# Side-chain replacements in a minibinder against arsenate reductase

A proline marks the binding site on this arsenate reductase from Actinomycetota, sitting where a loop enters a run of four valines along a strand. Arginines, lysines and a partly hydrophobic helix lie nearby.

Target sequence: MDYVAVNYRKEPPDEATLRDILGKLEDEPTALVRRDALFKKLELTDADVSTVDQIVETILANKMIMQRPVVVVGDTAIIGRPKERIRELLGG

Starting minibinder, 88 residues: MTRKELFKKFEENGFKIFPKLYDDGAISAIIKDKNGKEVLKMIFDAIDEKEKKEYKKAKTILERANAVEDFGEDLADIVEVQLYVANQ

This is the structural model for those sequences.
Amino acid sequence: MDYVAVNYRKEPPDEATLRDILGKLEDEPTALVRRDALFKKLELTDADVSTVDQIVETILANKMIMQRPVVVVGDTAIIGRPKERIRELLGG
Amino acid sequence: MTRKELFKKFEENGFKIFPKLYDDGAISAIIKDKNGKEVLKMIFDAIDEKEKKEYKKAKTILERANAVEDFGEDLADIVEVQLYVANQ
């Protein structure tokens, strides 16, 4: 039994997870990259994170830059802050 | 309604929360309904080493939500909305 592998999984999100989220995201893909102090520190511009490949590469290199929380329901994903947006996704 | 009351009502409606904490401090959670069907998955902000220690000490989802502020706030919001939708 590979119990150890379950307890020591690599840090999410991995590339497959990111591409799955980006394929489901109602927001523009680039919205998954947080425009905060880290974005400025890394000297990134919007042009650096305009394609899915760029977004995935950026987040994998700096996982703290990923916008969170992310809520996935079936084939749809949203960035889930504010609460009203979560309500809309769940059918409210 | 208190967070304790909210999570109690959620459980009474048959929902179950399956959180997972990763080595980097990231948390994910899957919520399943009374029939065992996954109704949503959530990926939370990563928590720091101090928060990780408090999270691991907690034994229940309520205790974890109270121990880690951002996780608790985000989880409570989704629980409240899911409960509202379920009772429509």
């Amino acid at each position: 039994m590979d119990y150890v592998a379950v307890n020591y999984r690599k840090e999410p999100p991995d590339e497959a997870t990111l591409r799955d989220i980006l394929g489901k995201l109602e927001d523009e893909p680039t919205a998954l990259v947080r425009r905060d102090a880290l974005f400025k520190k890394l000297e990134l511009t919007d042009a650096d994170v305009s394609t899915v490949d760029q977004i995935v590469e950026t987040i994998l290199a700096n996982k703290m830059i990923m916008q969170r929380p992310v809520v996935v329901v079936g084939d749809t994903a949203i960035i889930g802050r504010p609460k009203e947006r979560i309500r809309e996704l769940l059918g409210g | 309604m208190t967070r304790k009351e909210l999570f109690k009502k959620f459980e009474e409606n048959g929902f179950k929360i399956f959180p997972k904490l990763y080595d980097d401090g990231a948390i994910s959670a899957i919520i399943k309904d009374k029939n065992g069907k996954e109704v949503l998955k959530m990926i939370f902000d990563a928590i720091d080493e101090k928060e990780k220690k408090e999270y691991k000490k907690a034994k229940t989802i309520l205790e974890r939500a109270n121990a880690v502020e951002d996780f608790g706030e985000d989880l409570a919001d989704i629980v409240e909305v899911q409960l509202y939708v379920a009772n429509q």

That proline is target Pro69. The binder's third strand forms backbone hydrogen bonds with target Val70 and Val72, while its fourth helix meets target Arg81, Lys83, Ile86, Arg87 and Leu90. However plausible they look, all structures and binding effects here are computed, not measured. Every replacement is made in the binder.

## Design 1: p.Tyr22Asp

With p.Tyr22Asp, in the first strand, predicted affinity is lower than for the starting design. The tyrosine rests against target Pro12, whereas the aspartate variant cannot be placed reliably. A small, charged side chain is probably a poor partner for the nonpolar proline ring.

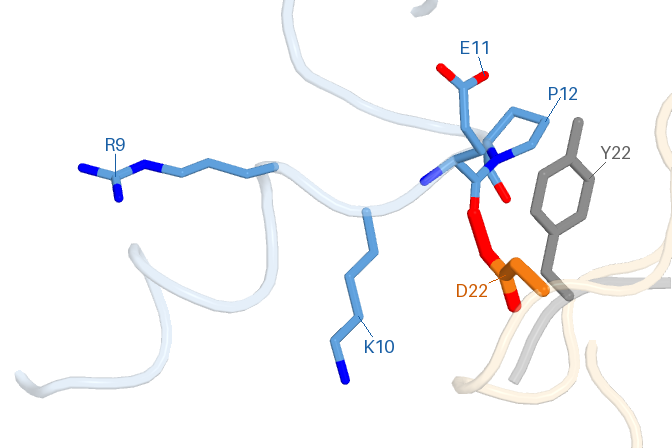
Close-up of p.Tyr22Asp, with the old side chain gray, the new one orange and target Arg9, Lys10, Glu11 and Pro12 blue. These views use one predicted model apiece and draw its polar contacts as dashes; the discussion ignores those that don't recur across predictions.

## Design 2: p.Met42Trp

The third-strand replacement p.Met42Trp gives much lower predicted affinity. Methionine lies against target Pro69 and Val71, and with tryptophan no dependable complex emerges. The rigid indole may not fit a space that suits a flexible chain.

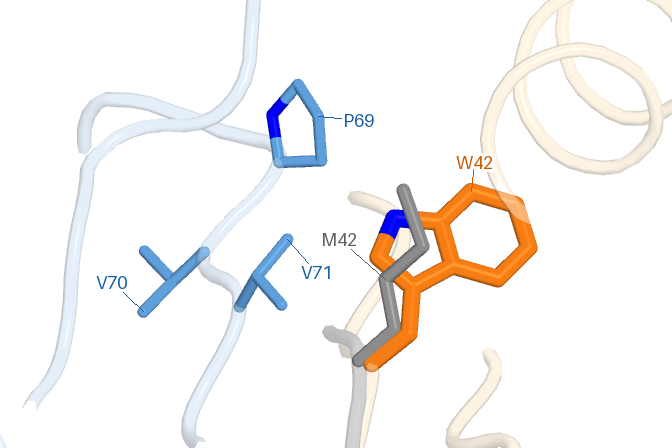
The p.Met42Trp variant laid onto the earlier pose, beside target Pro69, Val70 and Val71.

## Design 3: p.Val39Ala

Predicted affinity is far lower with p.Val39Ala, also in the third strand. Valine only grazes target Val73, yet the variant's position on the target is uncertain. So light a contact does not explain the loss; valine may instead support the strand, which β-branched residues favor.

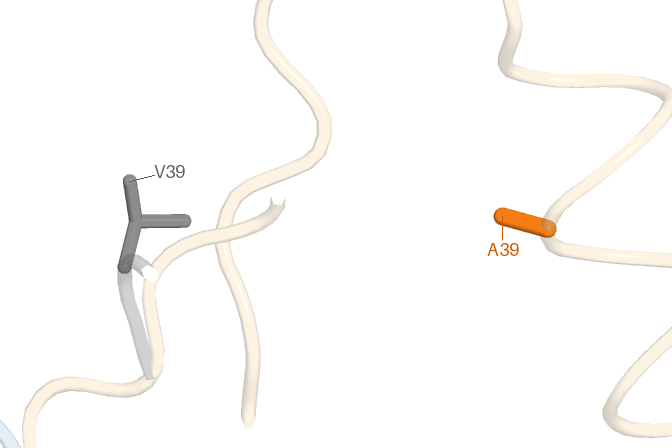
The p.Val39Ala variant on the earlier pose, with no target residue close enough to draw.

## Design 4: p.Ile43Val

Shortening a third-strand side chain with p.Ile43Val makes predicted affinity much lower. The isoleucine's backbone hydrogen-bonds to that of target Val70, and the variant has no trustworthy placement. Valine could form the same bond, which suggests that the missing carbon matters for packing.

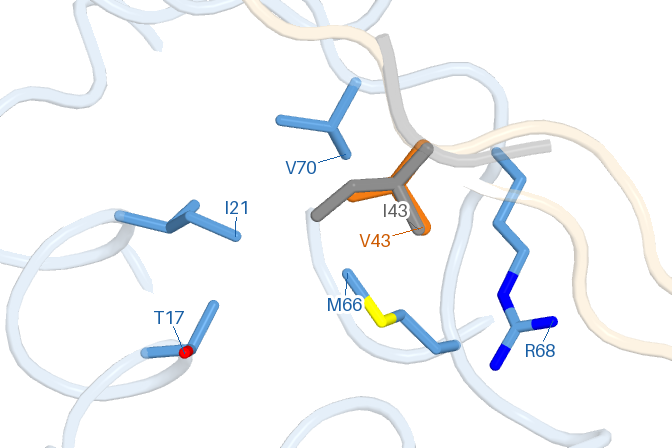
The p.Ile43Val site among target Thr17, Ile21, Met66, Arg68 and Val70.

## Design 5: p.Leu40Phe

For p.Leu40Phe, on the same strand, predicted affinity is far lower. Leucine meets Leu90 on the target helix, but the phenylalanine variant's binding geometry is unresolved. Both side chains are hydrophobic, so size or shape is the likelier problem.

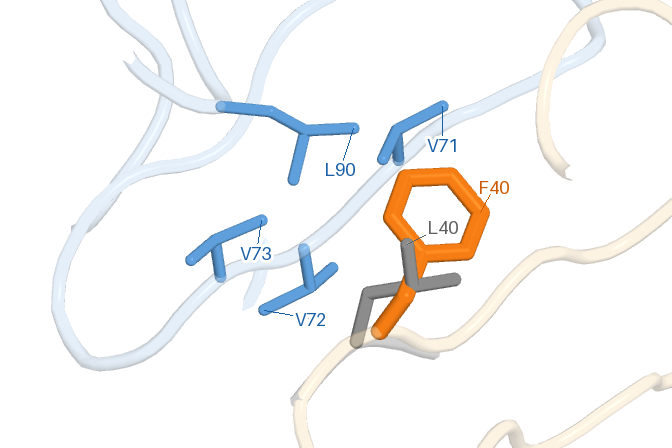
An overlay of p.Leu40Phe on the earlier pose, with target Val71, Val72, Val73 and Leu90.

## Design 6: p.Tyr22Gln

The replacement p.Tyr22Gln lowers predicted affinity. Tyrosine's contact with target Pro12 gives way to an uncertain complex. Because glutamine is neutral, charge alone cannot account for both losses here; reduced nonpolar contact might.

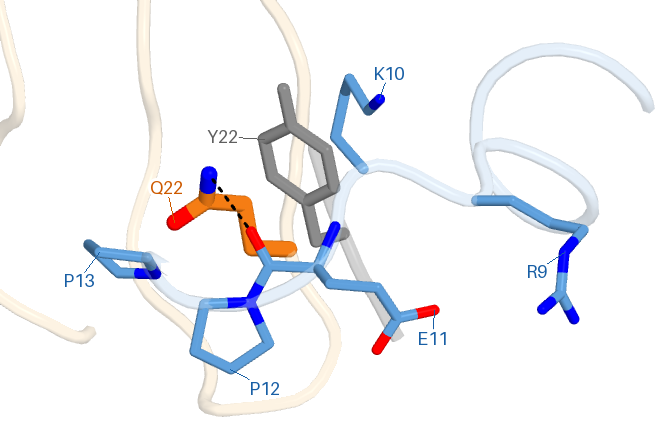
The p.Tyr22Gln site beside target Arg9 through Pro13.

## Design 7: p.Met42Glu

Introducing an acid through p.Met42Glu leaves predicted affinity much lower. The variant cannot be positioned with confidence. Methionine's partners, target Pro69 and Val71, are nonpolar and presumably cannot compensate a carboxylate for the water it would shed.

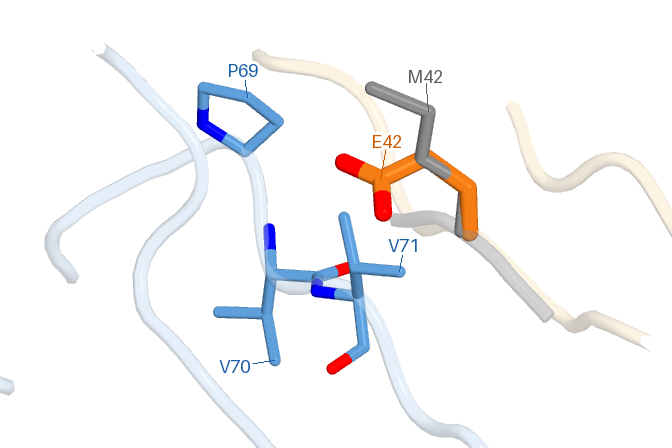
An overlay of p.Met42Glu on the earlier pose, with target Pro69, Val70 and Val71.

## Design 8: p.Met42Ser

With p.Met42Ser, predicted affinity is again far lower, and the start remains the best design so far. No reliable arrangement emerges, and serine is probably too short and polar to cover target Pro69 and Val71. Together, the three replacements suggest a need for a medium-sized, nonpolar side chain.

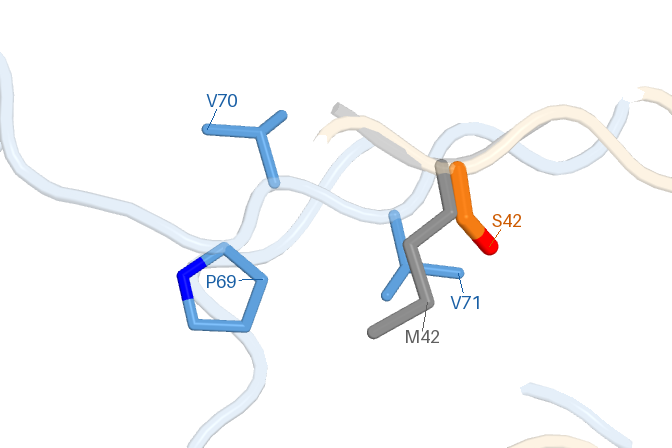
The p.Met42Ser variant on the earlier pose, near target Pro69, Val70 and Val71.

## Design 9: p.Tyr84Glu

In the fourth helix, p.Tyr84Glu gives higher predicted affinity and is carried forward. Tyrosine has no lasting contact with the target, whereas glutamate forms a salt bridge with target Arg87. The gain likely comes from giving that positive charge a partner.

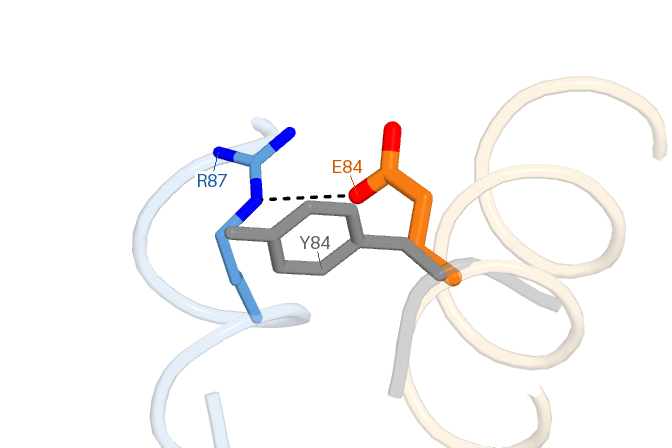
The p.Tyr84Glu site with target Arg87.

## Design 10: p.Gln82Ile

Adding p.Gln82Ile on the same helix makes predicted affinity higher still, and it is kept. Glutamine lies against target Leu90, which isoleucine only brushes. Binder Leu40 moves from target Leu90 to Val73, and binder Met42 and Asp74 gain packing against target Arg81. Binder Phe44 loses a backbone hydrogen bond to target Arg68, and binder Asp74 leaves target Pro69. The benefit may lie in this rearrangement, since the local contact does not explain it.

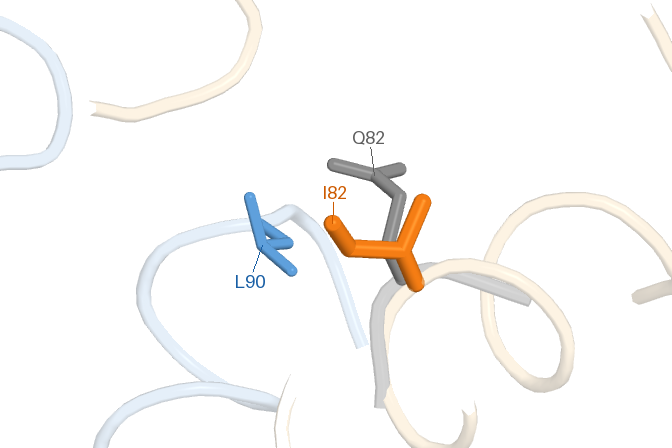
The p.Gln82Ile site with target Leu90.

## Design 11: p.Asp24Phe

Predicted affinity is essentially unchanged by the loop replacement p.Asp24Phe, which is not retained. Aspartate lightly touches target Pro12 and Lys63, while phenylalanine settles against Pro12. The added nonpolar contact may merely offset the loss of an acid near the lysine.

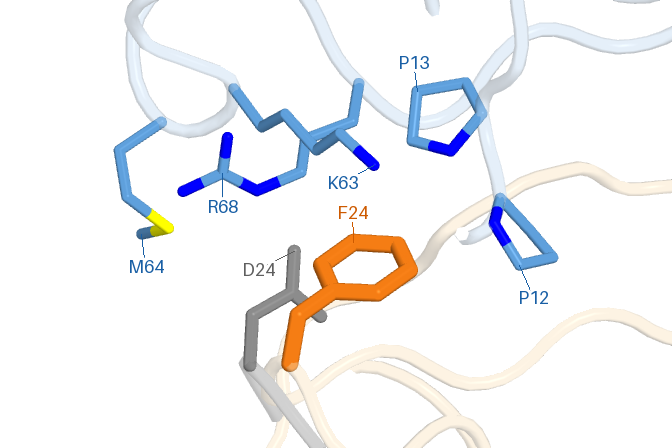
The p.Asp24Phe site among target Pro12, Pro13, Lys63, Met64 and Arg68.

## Design 12: p.Ile78Arg

The fourth-helix replacement p.Ile78Arg has much lower predicted affinity than the best design so far. Isoleucine skims target Val71, Arg81 and Ile86. Arginine presses against Ile86, but binder Met42 loses its contacts with target Pro69, Val71 and Arg81. A long cation probably disrupts this hydrophobic cluster and may repel target Arg81.

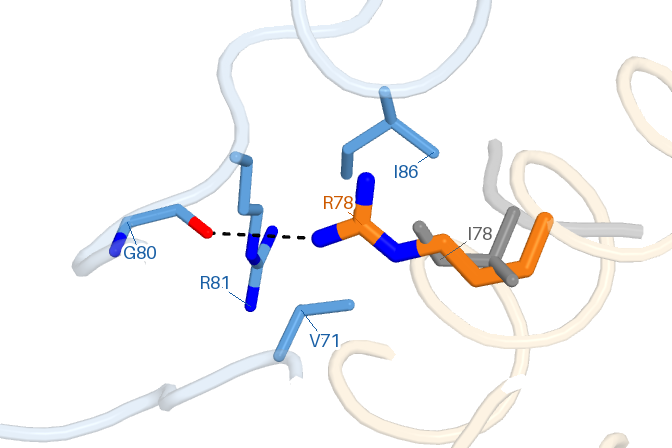
The p.Ile78Arg site with target Val71, Gly80, Arg81 and Ile86.

## Design 13: p.Leu40Lys

Predicted affinity falls far lower with p.Leu40Lys, so leucine stays. In the best design so far it contacts target Val73, while the lysine variant finds no convincing placement. A charged amine seems ill suited to this nonpolar patch.

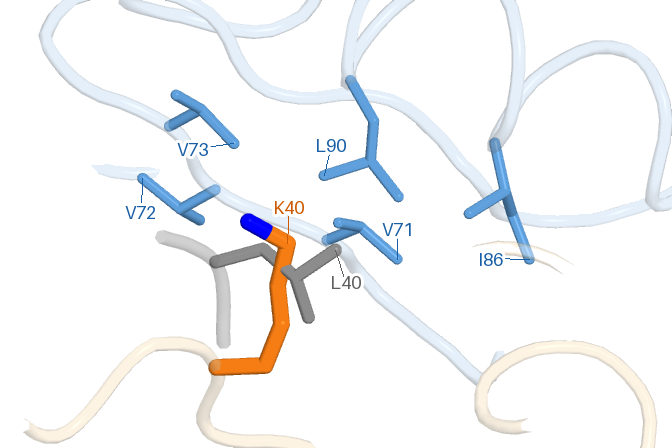
The p.Leu40Lys site with target Val71, Val72, Val73, Ile86 and Leu90.

## Design 14: p.Tyr22Val

With p.Tyr22Val, predicted affinity holds about level, and tyrosine is kept. Valine preserves the contact with target Pro12 and also meets target Glu11. Set beside aspartate and glutamine, it suggests that nonpolar surface matters here more than an aromatic ring.

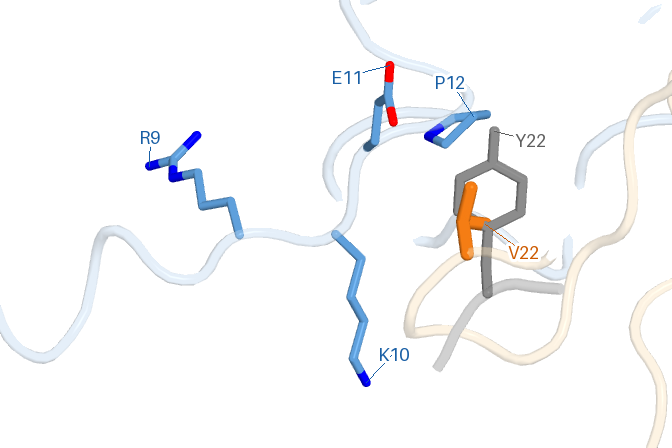
The p.Tyr22Val site beside target Arg9, Lys10, Glu11 and Pro12.

## Design 15: p.Asp45Pro

In the loop after the third strand, p.Asp45Pro brings higher predicted affinity and joins the best design so far. Aspartate lies against target Arg68, and proline reaches both Arg68 and Met66. The binder also shifts: its Asp24 forms a salt bridge with target Lys63, its Ile43 meets target Ile21, and its Leu40 returns from target Val73 to Leu90. Binder Met42 loses target Val71 and Arg81. Proline may help by stiffening the loop and adding nonpolar contact, though the shift obscures the cause.

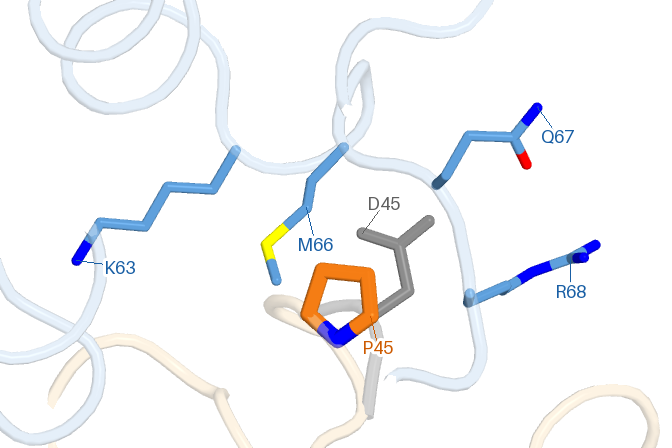
The p.Asp45Pro site, with the old binder laid onto the new pose, beside target Lys63, Met66, Gln67 and Arg68.

## Design 16: p.Phe44Glu

Predicted affinity is higher with p.Phe44Glu, at the end of the third strand, and the replacement is kept. Both side chains lie against target Arg68. Glutamate plausibly suits that positive neighborhood, although it forms no salt bridge. Binder Pro45 gains contact with target Met64, and binder Ala46 gains a backbone hydrogen bond with target Lys63. These changes apparently outweigh binder Asp23 approaching the like-charged target Glu11 and binder Ile78 leaving target Val71.

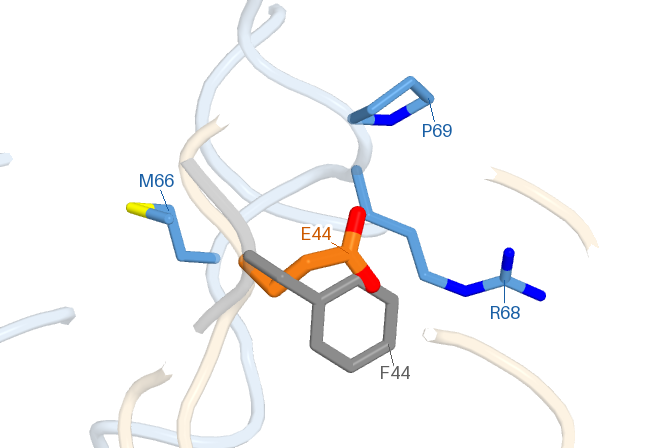
The p.Phe44Glu site with target Met66, Arg68 and Pro69.

## Design 17: p.Glu80Gln

Removing a fourth-helix charge with p.Glu80Gln leaves predicted affinity about the same, so glutamate remains. Its salt bridge with target Lys83 dwindles to a glancing contact. That bridge seems dispensable, perhaps because binder Asp77 also lies by the lysine.

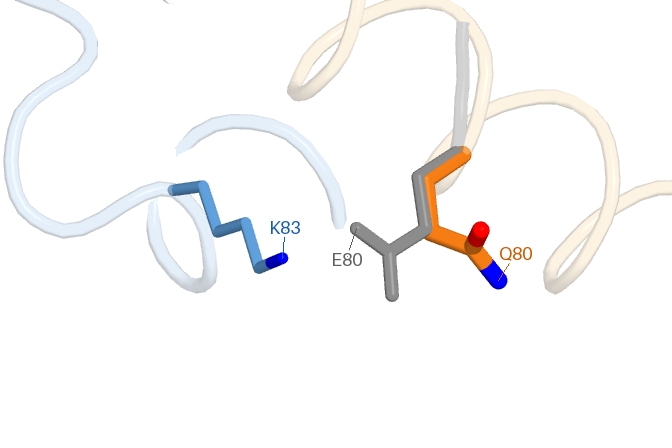
The p.Glu80Gln site with target Lys83.

## Design 18: p.Leu40Phe

Repeated on the best design so far, p.Leu40Phe again gives far lower predicted affinity and is dropped. Leucine contacts target Val71 and Leu90; phenylalanine keeps both and adds target Val73 and Ile86. The contacts alone do not explain the loss, but the larger ring may crowd the junction of strand and helix.

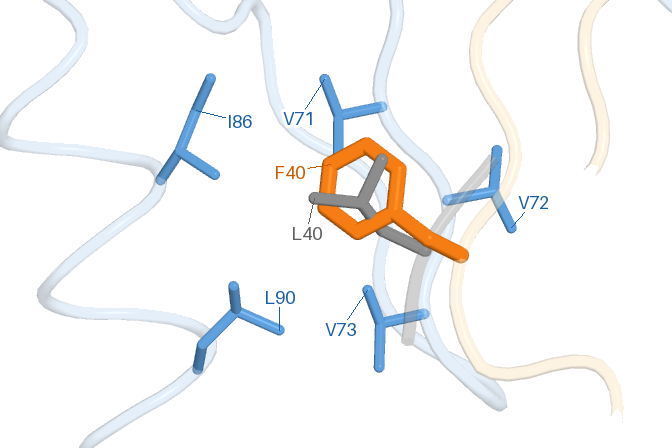
The p.Leu40Phe site with target Val71, Val72, Val73, Ile86 and Leu90.

## The best design overall

Design 16 is the best, carrying p.Phe44Glu/p.Asp45Pro/p.Gln82Ile/p.Tyr84Glu. Its predicted affinity is far higher than that of the start, and its interface is modelled with confidence.

Final sequence: MTRKELFKKFEENGFKIFPKLYDDGAISAIIKDKNGKEVLKMIEPAIDEKEKKEYKKAKTILERANAVEDFGEDLADIVEVILEVANQ

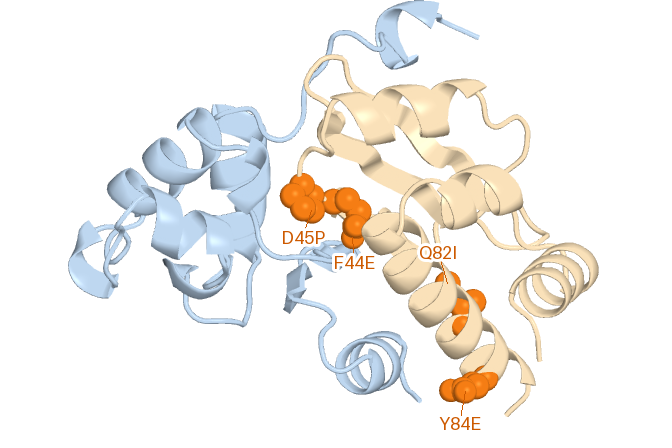
The whole final complex, with the target pale blue, the binder pale orange and side chains that differ from the start as orange spheres.

## What this target wants from a binder

The predictions favor a strand that pairs with target Val70 and Val72 through the backbones of binder Ile43 and Lys41. Its hydrophobic side chains appear to need a close fit: binder Leu40 against target Val71 and Leu90, binder Met42 against target Pro69, and binder Ile43 against target Ile21, with binder Val39 probably supporting the strand. Nonpolar side chains are also favored at binder position 78, by target Ile86, and position 22, by target Pro12, where tyrosine or valine serves.

Around this core, the predictions favor acids facing the target's basic residues: binder Glu84 by target Arg87 and binder Glu44 by target Arg68. Binder Asp70, Asp74 and Asp77 also form modelled salt bridges, though their contributions are untested. Proline at binder position 45 and isoleucine at 82 are preferred, possibly for how they seat the binder.

The replacements to avoid, on these predictions, are charges at binder positions 40, 42 and 78, bulky aromatics at 40 and 42, smaller side chains at 39, 42 and 43, and aspartate or glutamine at 22.